The target is the regulatory protein RecX from Megasphaera.

Target sequence: MINKEVYGKALRYLQVRFLSEGELVQKLNRYGAVEGDIAAVINKLKQERFIDDQRLALAVAEQYMKKKQYGRLYIVHKLKRRYLPIPSILSSLNERDIACQLVKKKFLQDDVDKKKIARYLTNRGFSVSIISEILHEYLY

Starting minibinder sequence: DEDEEEERARLRRLARRAERLGLSDEPGAPSYRLLRAIRSFFGLSAAKASRLMALGLFGLELYDDDDPAAAAEEEARERAVDAFDWSDD

Backbone model:
Amino acid sequence: MINKEVYGKALRYLQVRFLSEGELVQKLNRYGAVEGDIAAVINKLKQERFIDDQRLALAVAEQYMKKKQYGRLYIVHKLKRRYLPIPSILSSLNERDIACQLVKKKFLQDDVDKKKIARYLTNRGFSVSIISEILHEYLY
Amino acid sequence: DEDEEEERARLRRLARRAERLGLSDEPGAPSYRLLRAIRSFFGLSAAKASRLMALGLFGLELYDDDDPAAAAEEEARERAVDAFDWSDD
């Protein structure tokens, strides 16, 4: 049987923001719900499709990809912080084009300080291979 | 049954608005489905359900963890939800 108090609280959390299974479990634990009640509520919400980690992960990844501000590693980190899987569409991220555009915008006066460019791209989650390609091209 | 049809039409308009704002996570309107489940579970009137949607409470909107404005908006929504009158009609 579903604990109605716990289910109602879960619905209130989902009204604020759609959550991953892990996020909702964490919130319900902090609320004080017991483990068995949480598990039953989570299973019911999954059956009702009010939580769906694969779908949420896809939506989150697409939003970060649309911003064209981040490399793959940044998006992976954001997904992991929300207890989300890594969706396959992330492999289609055009990291090189994004990194190129960011460097052009950020370093307007042909700032050739390679350490600053490398740090900037690293902080935005671009891979070492992409950063190396950008620095090589920027030299020319 | 005019009142029920008017209520359903209004809920569909709210769902379409939420979908245009990027709050839906699937075609076929999961946002209004969630609202309907909430309304049914808590026994909310159509008017209360409409006020709940008008608080701007929503689904998949992305918040940047490092953006203080986004964090403040989420906290404000949590406070609004906590203050909402969840009693049935």
């Amino acid at each position: 049987m579903i604990n109605k108090e716990v289910y109602g609280k879960a619905l209130r959390y989902l009204q604020v923001r759609f959550l991953s299974e892990g996020e909702l479990v964490q919130k319900l634990n902090r609320y004080g719900a017991v483990e068995g009640d949480i598990a039953a509520v989570i299973n019911k919400l999954k059956q009702e499709r009010f939580i769906d980690d694969q779908r949420l992960a896809l939506a989150v990844a697409e939003q970060y990809m649309k911003k064209k501000q981040y490399g793959r590693l940044y998006i992976v980190h954001k997904l992991k912080r929300r207890y989300l899987p890594i969706p396959s569409i992330l492999s289609s991220l055009n990291e090189r084009d994004i990194a190129c555009q960011l460097v052009k915008k950020k370093f307007l006066q042909d700032d050739v300080d390679k350490k600053k460019i490398a740090r900037y791209l690293t902080n935005r989650g671009f891979s070492v291979s992409i950063i190396s390609e950008i620095l090589h091209e920027y030299l020319y | 049954d005019e009142d029920e049809e008017e209520e359903r039409a209004r809920l569909r308009r709210l769902a379409r608005r939420a979908e245009r704002l990027g709050l839906s996570d699937e075609p076929g309107a999961p946002s209004y489905r969630l609202l309907r489940a909430i309304r049914s579970f808590f026994g909310l009137s159509a008017a209360k359900a409409s006020r709940l949607m008008a608080l701007g409470l929503f689904g998949l909107e992305l918040y940047d963890d490092d953006d203080p404005a986004a964090a403040a908006e989420e906290e404000a929504r949590e406070r609004a939800v906590d203050a909402f009158d969840w009693s049935d009609d």

All the structures and binding effects here are computed, and only experiments could confirm them.

We begin with three substitutions in the binder: E to Y at position 26, L to F at 60 and L to P at 62. E26 has no steady partner, while the loop residues L60 and L62 lie against target F18 and target V60, Q63 and Y64, respectively. Computed binding is essentially unchanged, so we keep the starting design. F60 still meets target F18 and P62 retains only target Q63, suggesting some tolerance in this loop.

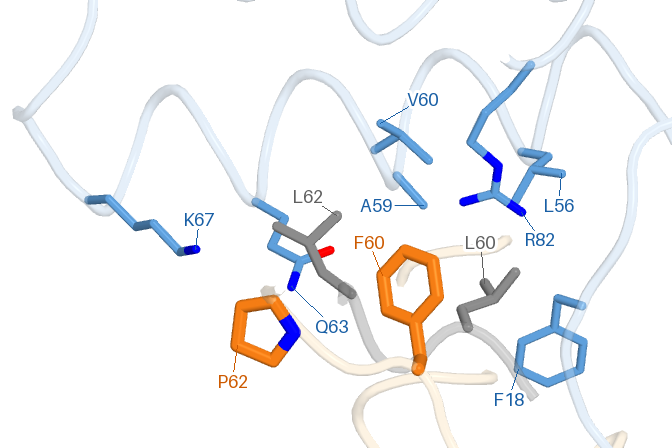
Binder positions 62 (L to P) and 60 (L to F) near target F18, V60 and Q63, with old side chains gray, new ones orange and target residues blue. Dashes in these pictures mark polar contacts in a single prediction; the text goes by what most predictions agree on, which may be fewer bonds.

Next is F to L at position 41, in the binder's second helix, where the ring rests against target K4, Y7, G8 and L11. This mutant is inferior by the score, and the model cannot place it reliably. A broad ring may cover the space over the target's glycine better than leucine can.

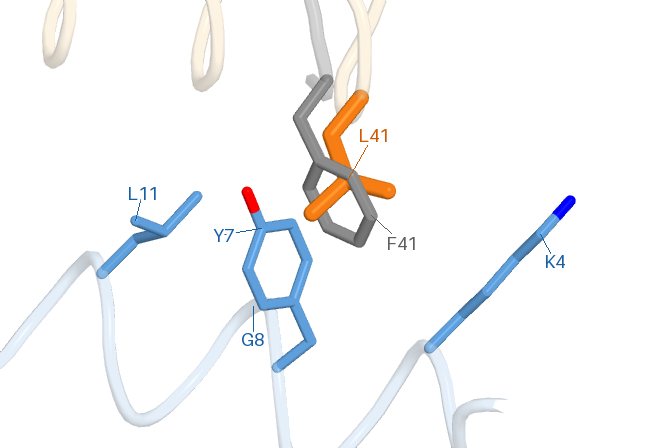
F to L at binder position 41, with target K4, Y7, G8 and L11.

Now take E to N at position 26, I to P at 38 and L to A at 57. E26 is free of steady contacts, I38 touches target L11 and Q15, and L57 also touches that Q15. Computed binding goes down. The binder shifts, P38 has no lasting partner, and A57 only grazes target Q15. Proline may disturb the second helix, though the smaller alanine could also contribute.

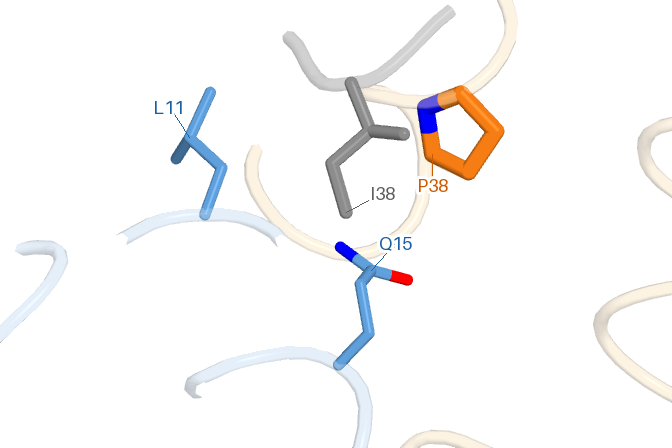
I to P at binder position 38, with target L11 and Q15.

Consider F to V at position 42, where the ring contacts target G8, L11 and R12. The substitution is predicted to impair binding. Valine seems too short to reach this patch, and the neighboring binder F41 also loses target G8 and L11, so the two rings may support each other.

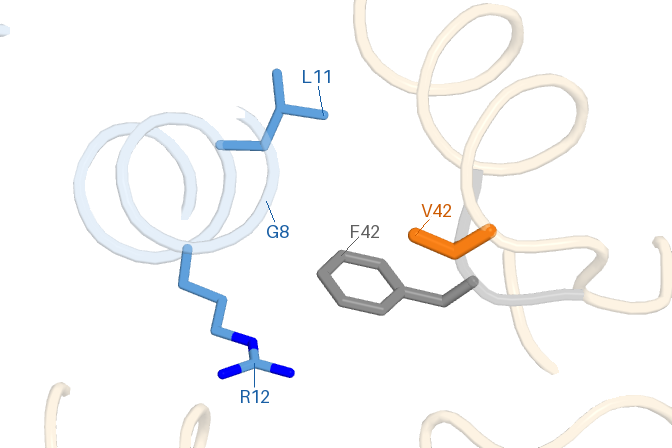
F to V at binder position 42, with target G8, L11 and R12.

Another mutant combines L to F at position 34 with I to G at 38. L34 sits among target L14, F18 and F50, and I38 meets target L11 and Q15. By the model, this design is far less likely to bind, and no reliable complex emerges. The ring may crowd its site, or glycine may remove hydrophobic contact and loosen the helix.

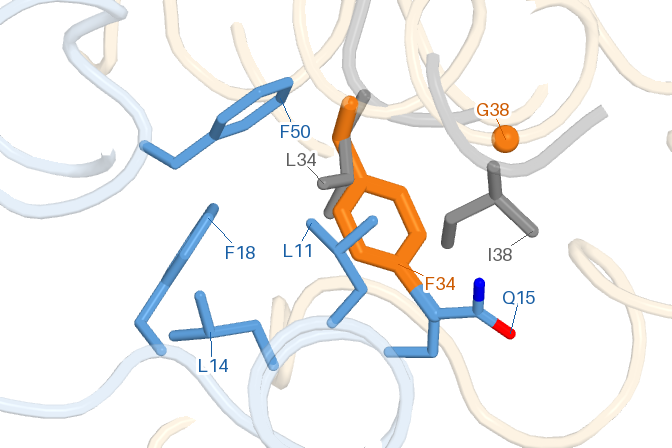
L to F at binder position 34 and I to G at 38, with target L11, L14, Q15, F18 and F50.

In the loop, we try L to F at position 60 with Y to D at 63. The old residues touch target F18 and R17, respectively. Predicted binding stays about level, and the starting design stands. D63 forms a salt bridge with target R17, while F60 has no steady partner, so gains and losses may cancel.

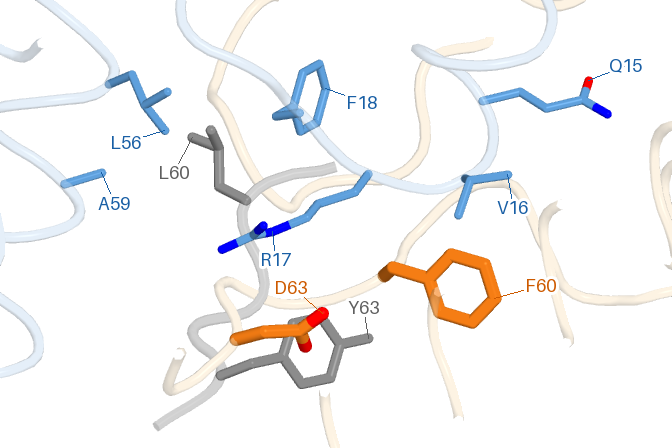
Y to D at binder position 63 and L to F at 60, with target residues including R17 and F18.

In the fourth helix comes V to F at position 81, where valine contacts target R12 and V16. Computed binding falls. The binder adopts a different pose, with F81 against target K115, K116 and R119. The ring may be too bulky for the original site.

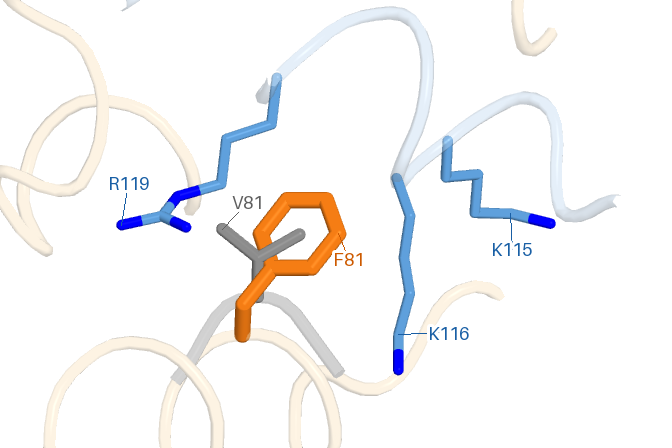
V to F at binder position 81, with target K115, K116 and R119 and the old binder laid onto the new pose.

What about R to W at position 33? The arginine hydrogen-bonds to the backbone of target E48 and R49 and leans on target F50, but lies near the positive target R55. The score hardly moves, and we keep arginine. W33 merely brushes target F50; relief from charge repulsion may offset the lost hydrogen bonds.

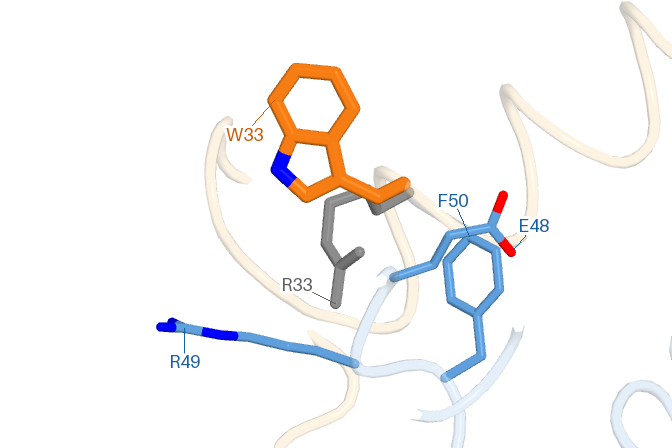
R to W at binder position 33, with target E48, R49 and F50.

Here we combine I to Y at position 38, L to F at 60 and D to E at 65. I38 touches target L11 and Q15, L60 touches target F18, and D65 forms salt bridges with target K78 and R81. The mutant is less likely to bind, by the model. F60 and E65 keep those partners, and Y38 adds target R12 and a hydrogen bond to the target L11 backbone. However, the pose shifts, with binder F41 losing target L11 and binder F42 losing target R12. Tyrosine's bulk may displace these neighbors.

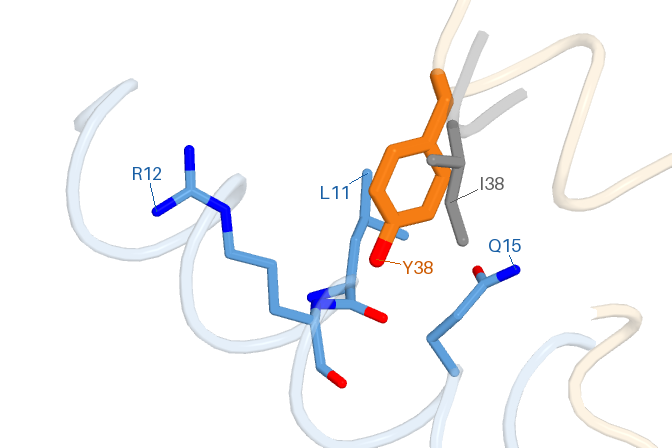
I to Y at binder position 38, with target L11, R12 and Q15.

Then come L to M at position 34 and R to F at 77. L34 nestles against target L14, F18 and F50, while R77 only skims target V16. Computed binding drops sharply, leaving no dependable pose. Leucine's shape may matter, since both mutants replacing it fare badly, but each carries another substitution.

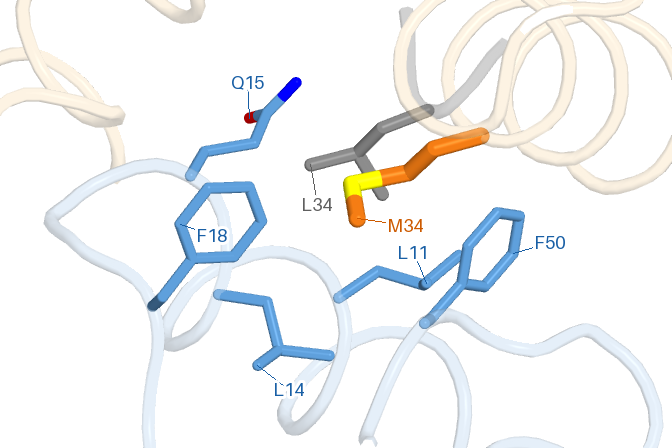
L to M at binder position 34, with target L11, L14, Q15, F18 and F50.

Now D to P at position 65 replaces the loop aspartate that pairs with target K78 and R81. This is predicted to improve binding, and the mutant becomes the best design so far. P65 lies against target K78, R81 and R82, and its backbone hydrogen-bonds to that R81. Proline may hold the loop in a shape worth more than the exposed salt bridges.

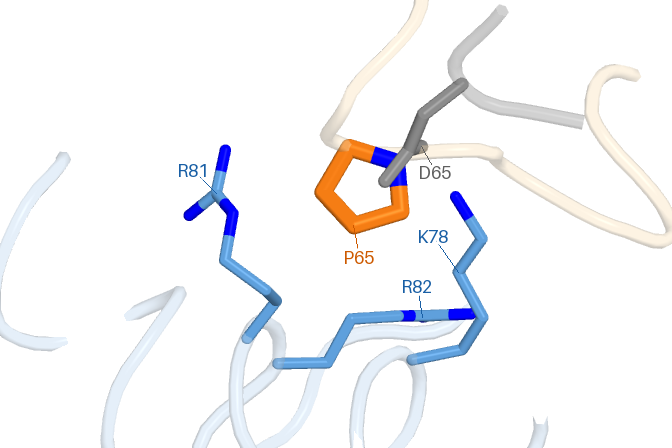
D to P at binder position 65, with target K78, R81 and R82.

On that design we make R to E at position 13, P to M at 27 and P to R at 30. R13 and P27 lack steady partners, and P30 lightly touches target R49, F50 and R55. The mutant is superior by the score, so all three carry forward. M27 reaches target F18, E13 stays out of contact, and R30 sits near the like-charged target R55. The new hydrophobic contact may help, as may removing prolines from the second helix, but we cannot divide the credit.

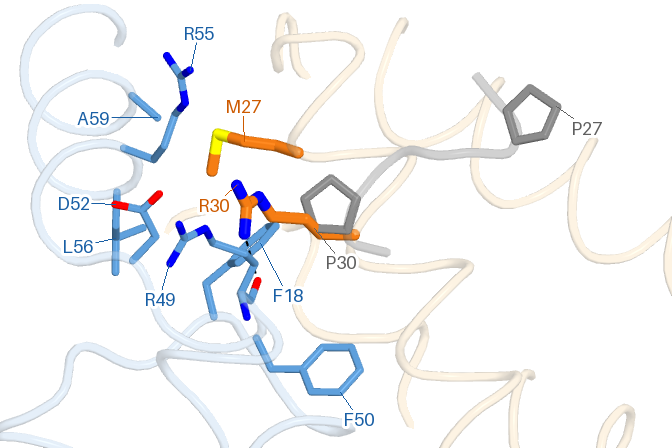
P to R at binder position 30 and P to M at 27, with target residues including F18, F50 and R55.

We return to the ring against target K4, Y7, G8 and L11, with F to M at position 41. Computed binding goes down steeply, and the substitution is dropped. M41 keeps the other partners but loses target L11. As with leucine, a hydrophobic chain seems a poor substitute for the flat ring.

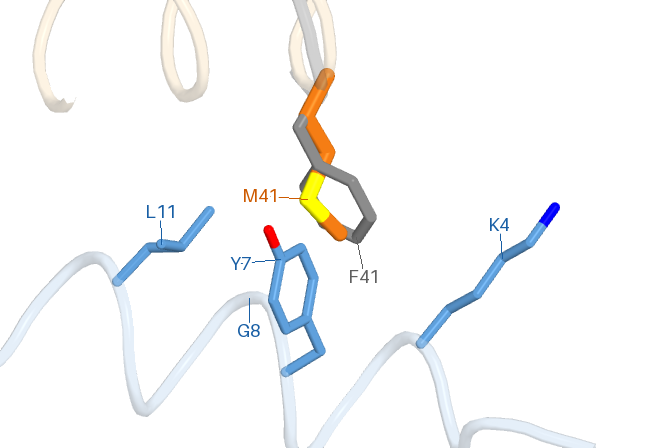
F to M at binder position 41, with target K4, Y7, G8 and L11.

The next mutant pairs G to S at position 56 with Y to Q at 63. G56 scarcely meets target Q15 and V16, while Y63 now contacts target R17 and R82. By the model, the mutant is more likely to bind, and it becomes the best design so far. S56 hydrogen-bonds to the backbone and side chain of target Q15, and binder Q63 hydrogen-bonds to target Q63 and Y64. Either or both may help fasten the loop.

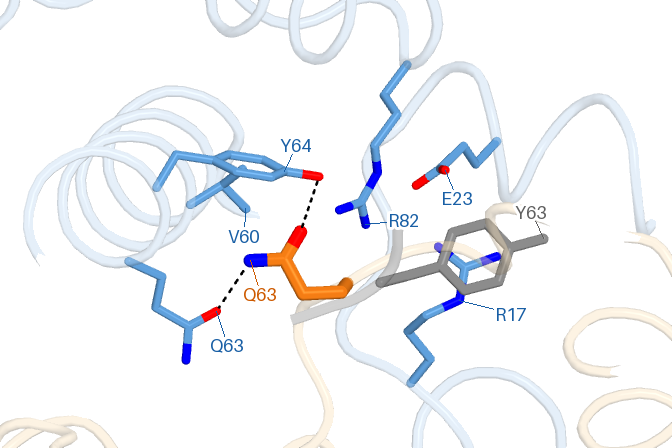
Y to Q at binder position 63, with target residues including R17, Q63, Y64 and R82.

From there we try I to Y at position 38 and E to P at 61. I38 contacts target L11 and Q15; E61 touches target R17 and makes a backbone hydrogen bond with target F18. The pair is predicted to impair binding severely, so neither is kept. Y38 retains its partners and hydrogen-bonds to target Q15, but P61 loses the backbone bond. Proline has no amide hydrogen to donate, which may explain this, though tyrosine's bulk remains a suspect.

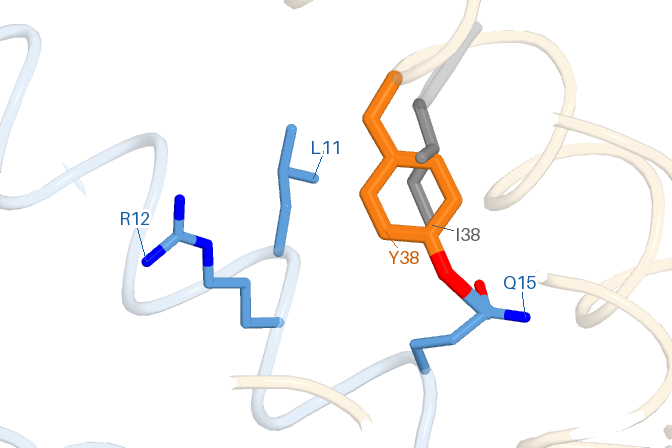
I to Y at binder position 38, with target L11, R12 and Q15.

Now F to L at position 41 comes with E to F at 74. F41 covers target K4, Y7, G8 and L11, and E74 forms salt bridges with target R17 and K27. This mutant is far inferior by the score. L41 keeps only target Y7, and F74 touches target R17 without any charge pairing. Leucine has already lowered predicted binding on its own, so the cost at 74 is uncertain.

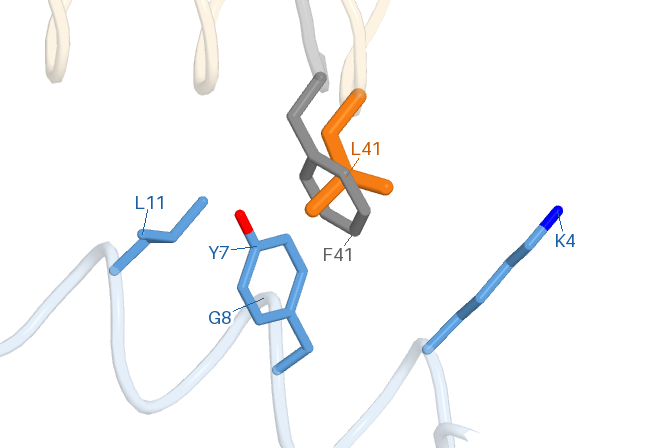
F to L at binder position 41, with target K4, Y7, G8 and L11.

The best design overall carries R to E at position 13, P to M at 27, P to R at 30, G to S at 56, Y to Q at 63 and D to P at 65. It is far superior to the start by the score, and its interface is predicted with confidence.

Final sequence: DEDEEEERARLRELARRAERLGLSDEMGARSYRLLRAIRSFFGLSAAKASRLMALSLFGLELQDPDDPAAAAEEEARERAVDAFDWSDD

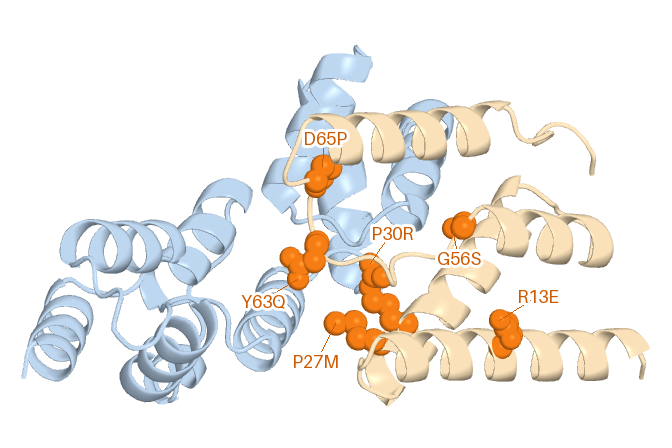
The whole final complex, with the target pale blue, the binder pale orange and side chains that differ from the start as orange spheres.

So what does this target want? The predictions favor a hydrophobic helix face, most clearly phenylalanines at binder positions 41 and 42 over target G8 and L11. They also favor keeping L34 against target L14 and F50 and I38 against target L11 and Q15, although that evidence comes from combined substitutions, as does the support for M27 beside target F18.

In the binder's loop, they favor hydrogen bonds from S56 to target Q15, from Q63 to target Q63 and Y64, and from the E61 backbone to target F18. Proline is favored at 65, perhaps for its shape, since its direct contacts do not persist in the final design. The binder's fourth helix offers the acidic E74, E78 and D82 to the target's basic K9, R12, R17 and K27. The predictions argue against giving up the rings at 41 and 42, against a bulky ring at 81 and, less certainly, against tyrosine, glycine or proline at 38 and proline at 61.